The binder covered a surface of short helices and loops on a transglycosylase SLT domain-containing protein from Alphaproteobacteria, a patch rich in tyrosines and bordered by arginines. Structures and outcomes alike were computed: each effect was judged from a predicted interface, and nothing was measured at the bench.

Target sequence: MMGRRAALLMMAGALAGCAAAGRAPEPVLARSQPPSGGSGIHALVDQQAAALGIPRELMHRVVRSESSYNPAARNGPYLGLMQIHPQTARTMGFRGRPEELLDPVTNLTYGGRYLRGAWIVANGDMDRAIGWYRRGYYYEARNRGLLVETGLASRERR

Starting minibinder, 66 residues: QDEEDENEFYFLVQQLSGPGLDPEEKDELIEKAMDLMENFIKSGRVNKEMRFLMEIFKKLLERRLQ

Co-folded model of the target and the binder:
């Protein structure tokens, strides 16, 4: 599973991000530093989680662990915010060039679809969903008749 | 063989390459991957991407048998 490599890079990126970010959100009345609603990437993650019907926290945990919110992250064939393999993205409906997966919206769309499938297999358990996302859940989905529901296939297989 | 078998083989190899499988789960996935690989060989149509995946799988199988 590619989450471990991405997790190691994310820990390094998180340390750098912590150093760059500096501090917790300011108390009220810090007029030159209004409370942060997050970066543009954070807003995109919120939007995609809502569109997919999955918890925002789930999607943020995956994006943070996989890329530290770096849309340019790359580890071998794994690309972008959610570290999705181009072939996995194609299964989720992606038809562009692999490099397009470095675009935040594209990555979150197709990586998000794969994460939604993990959420379904996990029966709404967030820790299990993250585990399935990292390990892969194709065969679990097949055994449970969930290939169509998760978007892994156009029909069930047995 | 069809595109769905190639897709399944891809996911099986990815899952076998990673952590998190107990020995029984790993053996089950290996058996499924072997069945698919046999069918690909019988068909005689193995593209470059499939050959690469098959090489990865063969290495995984070699480690298991040692």
């Amino acid at each position: 599973m590619m989450g471990r490599r991405a997790a190691l890079l994310m820990m390094a990126g998180a340390l750098a991000g912590c150093a760059a970010a500096g501090r917790a959100p300011e108390p009220v009345l810090a007029r030159s530093q209004p409370p942060s609603g997050g970066s543009g990437i954070h807003a995109l993650v919120d939007q995609q989680a809502a569109a997919l019907g999955i918890p925002r926290e789930l999607m943020h945990r995956v994006v943070r662990s996989e890329s530290s919110y770096n849309p340019a992250a790359r580890n071998g064939p794994y690309l972008g915010l959610m570290q999705i393999h181009p072939q996995t993205a194609r299964t989720m409906g992606f038809r562009g060039r692999p490099e397009e997966l470095l675009d935040p919206v594209t990555n979150l769309t197709y990586g998000g679809r794969y994460l939604r499938g993990a959420w379904i297999v996990a029966n709404g358990d967030m820790d299990r969903a993250i585990g399935w996302y990292r390990r892969g859940y194709y065969y679990e989905a097949r055994n449970r008749g969930l290939l169509v529901e998760t978007g892994l296939a156009s029909r069930e297989r047995r | 063989q069809d595109e769905e078998d190639e897709n399944e083989f891809y996911f099986l190899v990815q899952q076998l390459s990673g952590p998190g499988l107990d020995p029984e789960e790993k053996d089950e996935l290996i058996e499924k991957a072997m069945d698919l690989m046999e069918n690909f060989i019988k068909s005689g149509r193995v593209n470059k991407e499939m050959r690469f995946l098959m090489e990865i799988f063969k290495k995984l199988l070699e480690r298991r048998l040692q």

The binder's first helix made most of the contacts, with help from the second. Each design made one replacement in the parent sequence, meaning the best sequence up to that point.

## Design 1: Y10K

Binder Y10, in the first helix, lay against target H85 and Q87 and hydrogen-bonded to H85 and T88. With lysine there, the design scored far below the parent sequence. No reliable pose emerged, but a flexible, charged chain was probably a poor substitute for a broad ring.

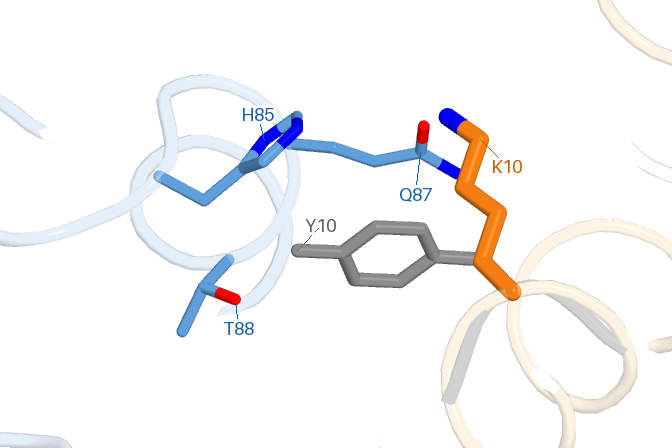
Y10K beside target H85, Q87 and T88, with the old side chain gray, the new one orange and target residues blue. Here and below, any dashes link polar atoms that lie close in one sampled model; a bond that most other predictions lack is treated as absent in the text.

## Design 2: G18F

G18, in the loop after the binder's first helix, had no lasting contact with the target. Phenylalanine left the ranking about level. The pose shifted and the ring met target R135, a contact that apparently brought no net benefit.

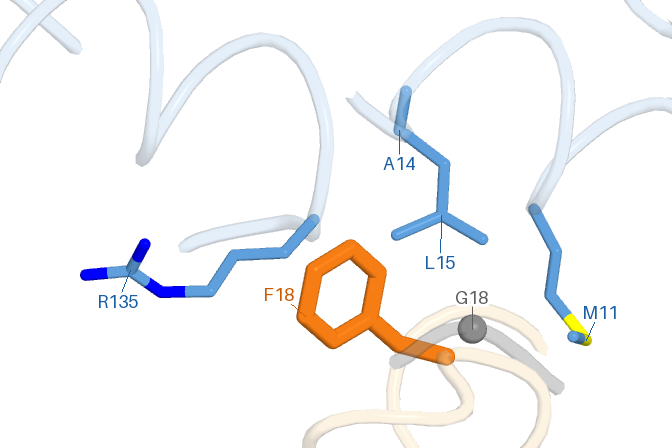
G18F with target M11, A14, L15 and R135.

## Design 3: E8D

The first-helix glutamate E8 rested on target Y138 and formed salt bridges with R142 and R157. Shortening it to aspartate was predicted to weaken binding greatly, and left the pose uncertain. Since the charge was preserved, the missing methylene probably mattered for reaching the arginines.

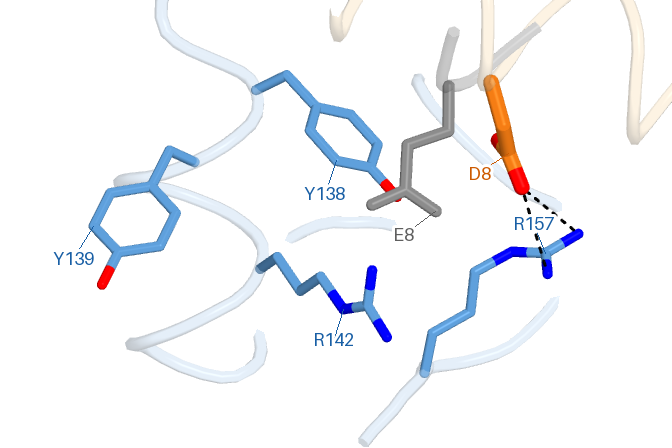
E8D with target Y138, Y139, R142 and R157.

## Design 4: E6R

E6, also in the first helix, only grazed target Q87. Reversing its charge made little difference to the score. The arginine found no steady partner, and contacts gained elsewhere in the shifted pose, including a salt bridge from binder D27 to target R5, yielded no overall advantage.

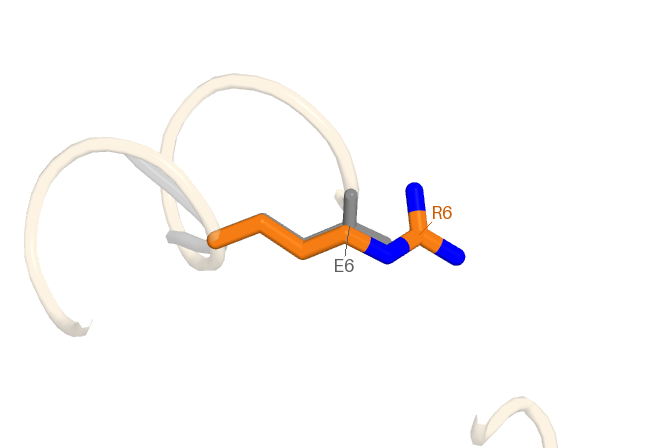
E6R, with no target residue near enough to be drawn.

## Design 5: L29E

From the binder's second helix, L29 pressed against target Y139. The glutamate design ranked far worse than the parent sequence and could not be placed with confidence. Putting a carboxylate where a nonpolar side chain had covered an aromatic ring was the likely cost.

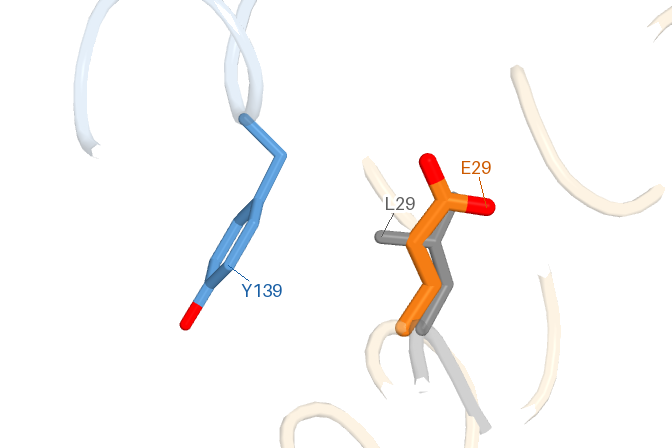
L29E beside target Y139.

## Design 6: P19R

The binder's loop residue P19 touched target M1. Arginine in its place scored below the parent sequence. In the shifted pose it merely brushed target R135; losing proline's rigidity or bringing like charges together may have been responsible.

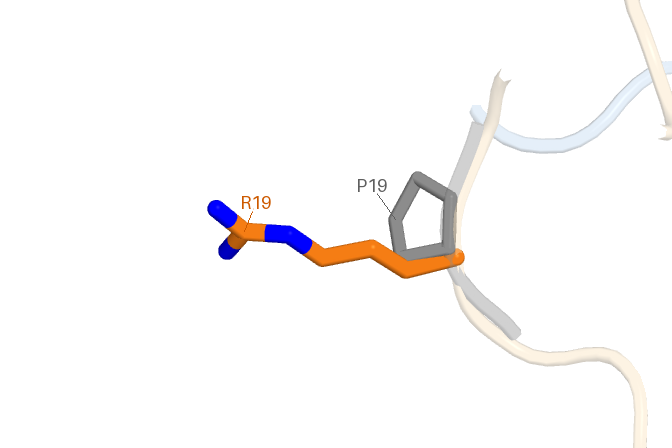
P19R, shown without target residues because none lay close enough.

## Design 7: Q15E

Q15, near the end of the first helix, hydrogen-bonded to the backbone of target G136. Glutamate was predicted to strengthen binding, and Q15E entered the parent sequence.

The new side chain lay against G136 and hydrogen-bonded to the backbone of target Y138 and Y139. A carboxylate accepts hydrogen bonds through both oxygens, which probably suited the backbone NH groups near the start of this target helix. As the pose shifted, binder E25 also paired with target R135, while binder K32 came near the similarly charged target R142.

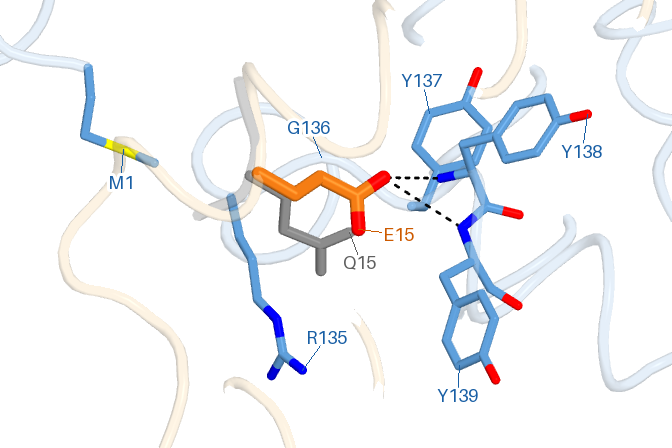
Q15E with target R135, G136, Y137, Y138 and Y139.

## Design 8: Y10F

Binder Y10 still lay against target H85, Q87 and T88, with hydrogen bonds to H85 and T88. Removing its hydroxyl gave a design that ranked about the same, so tyrosine stayed. Phenylalanine lost the hydrogen bonds but kept the packing on H85 and Q87, suggesting that the ring mattered more than its polar tip.

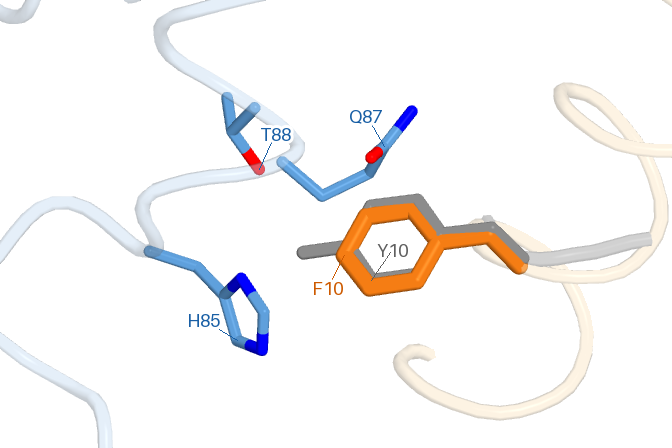
Y10F with target H85, Q87 and T88.

## Design 9: F11Y

F11 projected from the first helix into a pocket formed by target T88, T91, Y114, Y138 and L152. Adding a hydroxyl sent the score far below that of the parent sequence. There was no dependable pose to inspect, but the pocket plausibly lacked either room or a hydrogen-bonding partner for the extra group.

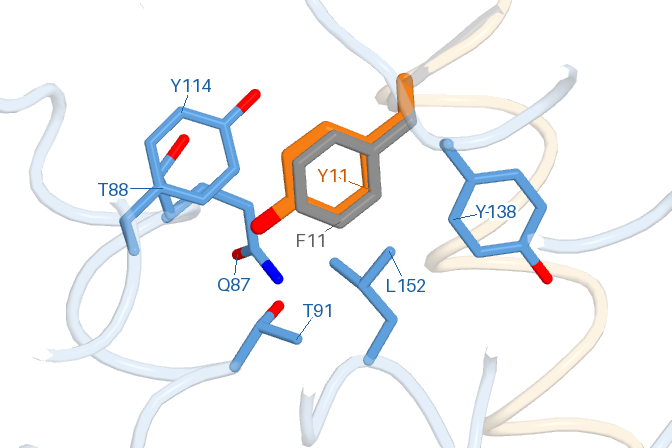
F11Y among target Q87, T88, T91, Y114, Y138 and L152.

## Design 10: E31K

E31, in the second helix, made no persistent contact with the target. The lysine design ranked alongside the parent sequence. Although the pose moved, lysine found no partner either, as expected for a position outside the interface.

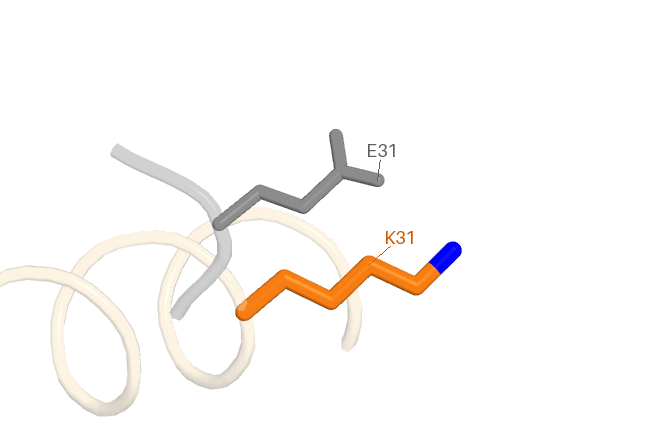
E31K, with no target residue within drawing range.

## Design 11: K32I

The neighboring binder residue, K32, rested on target Y139 with its positive charge close to R142. Isoleucine ranked better, and was carried forward with Q15E.

I32 packed against R142, probably exchanging repulsion for nonpolar contact. The shifted pose complicated that reading: binder E3 gained salt bridges with target R90 and R95, and binder E8 a hydrogen bond to Y138. Meanwhile, binder N7 lost its bond to the target's L152 backbone, and binder E25 its pairing with R135.

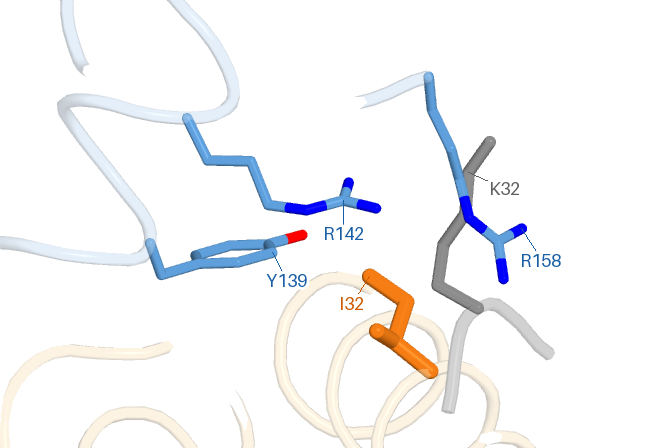
K32I with target Y139, R142 and R158.

## Design 12: Y10A

In the updated parent sequence, Y10 covered target H85, Q87 and T88 and hydrogen-bonded to T88. Cutting it back to alanine was predicted to weaken binding sharply. The binder adopted a different pose, in which A10 touched only Q87. Taken with the lysine and phenylalanine designs, this pointed to a need for an aromatic ring.

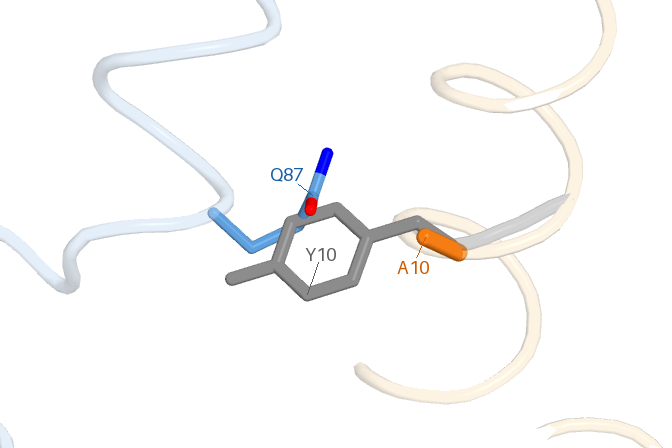
Y10A beside target Q87.

## Design 13: E4Q

Near the start of the first helix, E4 lay against target A153 and S154 and hydrogen-bonded to the side chain and backbone of S154. Its neutral counterpart, glutamine, ranked worse.

Q4 still touched S154 but lacked those hydrogen bonds. The pose shifted, and despite some new contacts, the salt bridges from binder D5 to target R157 and from binder E8 to target R142 disappeared. The carboxylate may have held this end of the helix against the target's arginine-rich loop.

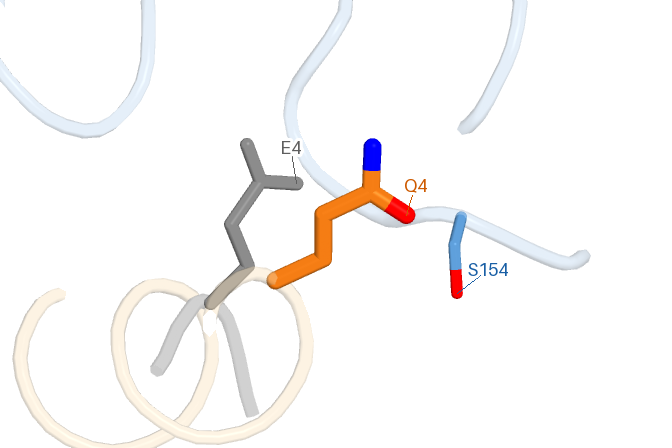
E4Q beside target S154.

## Design 14: L53V

L53, in the binder's third helix, made only glancing contact with target Q87. Valine scored below the parent sequence. The pose shifted and the contact vanished, though so faint a contact hardly explained the result. Valine's lower helix propensity or altered packing within the binder may have contributed.

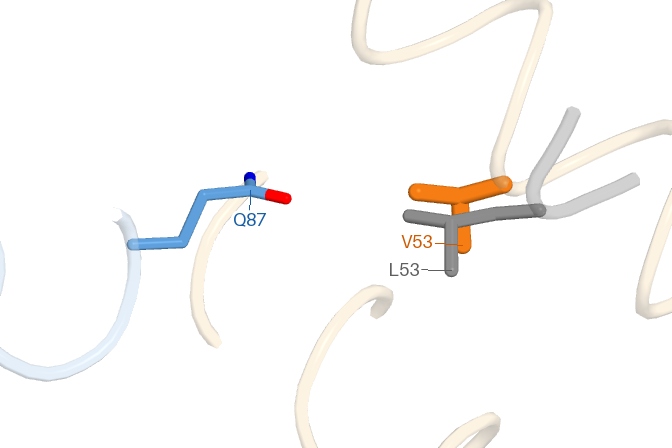
L53V near target Q87.

## Design 15: L12V

The first-helix residue L12 packed against target Y138 and Y139. With valine, the design ranked far worse. The shorter side chain retained Y138 but no longer reached Y139. As with L29E, the result suggested that nonpolar cover of this target tyrosine was important.

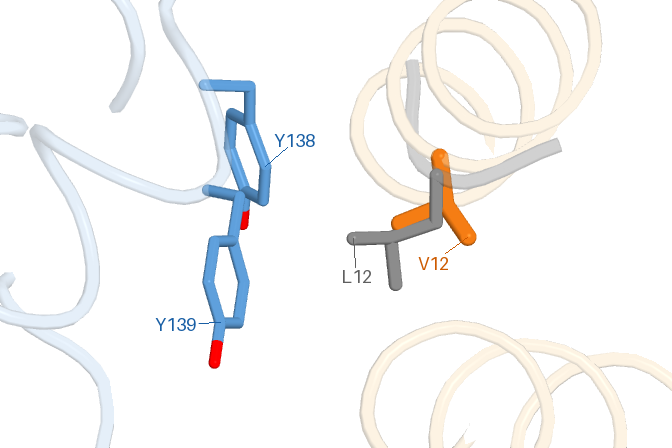
L12V with target Y138 and Y139.

## Design 16: E28D

E28, in the second helix, leaned on target Y139 and hydrogen-bonded to it. The aspartate design scored above the parent sequence and replaced it. D28 made the same kinds of contact in a shifted pose, so the contacts did not explain the gain. A shorter side chain may have held the hydrogen bond with less loss of freedom.

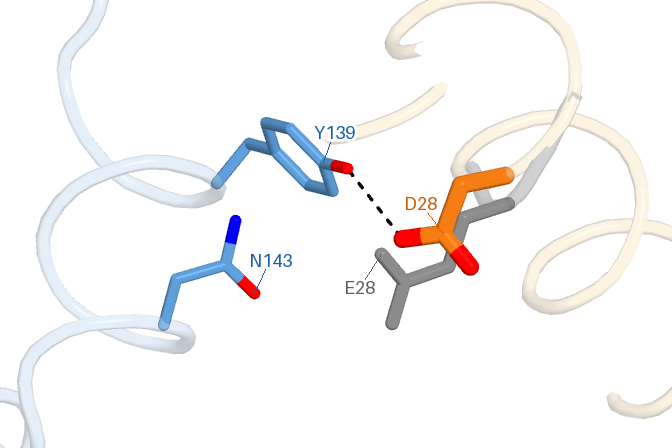
E28D with target Y139 and N143.

## What the target favored

The best design combined Q15E, K32I and E28D. It ranked far better than the starting binder, and its interface was predicted with confidence.

Final sequence: QDEEDENEFYFLVQELSGPGLDPEEKDDLIEIAMDLMENFIKSGRVNKEMRFLMEIFKKLLERRLQ

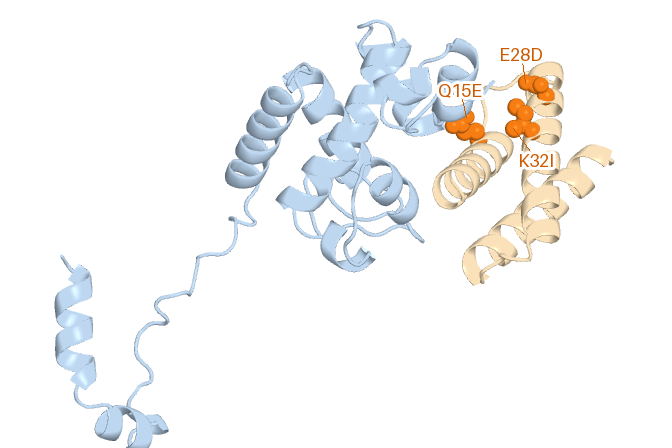
The final complex, with the target pale blue, the binder pale orange and the side chains that differ from the start as orange spheres.

The predictions favored a first helix with an aromatic ring at position 10, against target H85 and Q87, and phenylalanine at 11, in the pocket lined by Y114, Y138 and L152. They favored leucines at binder positions 12 and 29 to cover target Y139, with aspartate at 28 hydrogen-bonding to it.

Around this center, they favored glutamates on the binder: E4 at target S154, E8 reaching R142 and R157, and E15 at the backbone of Y137 through Y139. Beside target R142, isoleucine at 32 was preferred to lysine. Away from the main contacts, binder P19 and L53 were better retained, while positions 6, 18 and 31 tolerated the replacements tried.

The predictions argued against removing the ring at binder position 10, adding a hydroxyl at 11, shortening 8 or 12, neutralizing 4, or placing an acid at 29.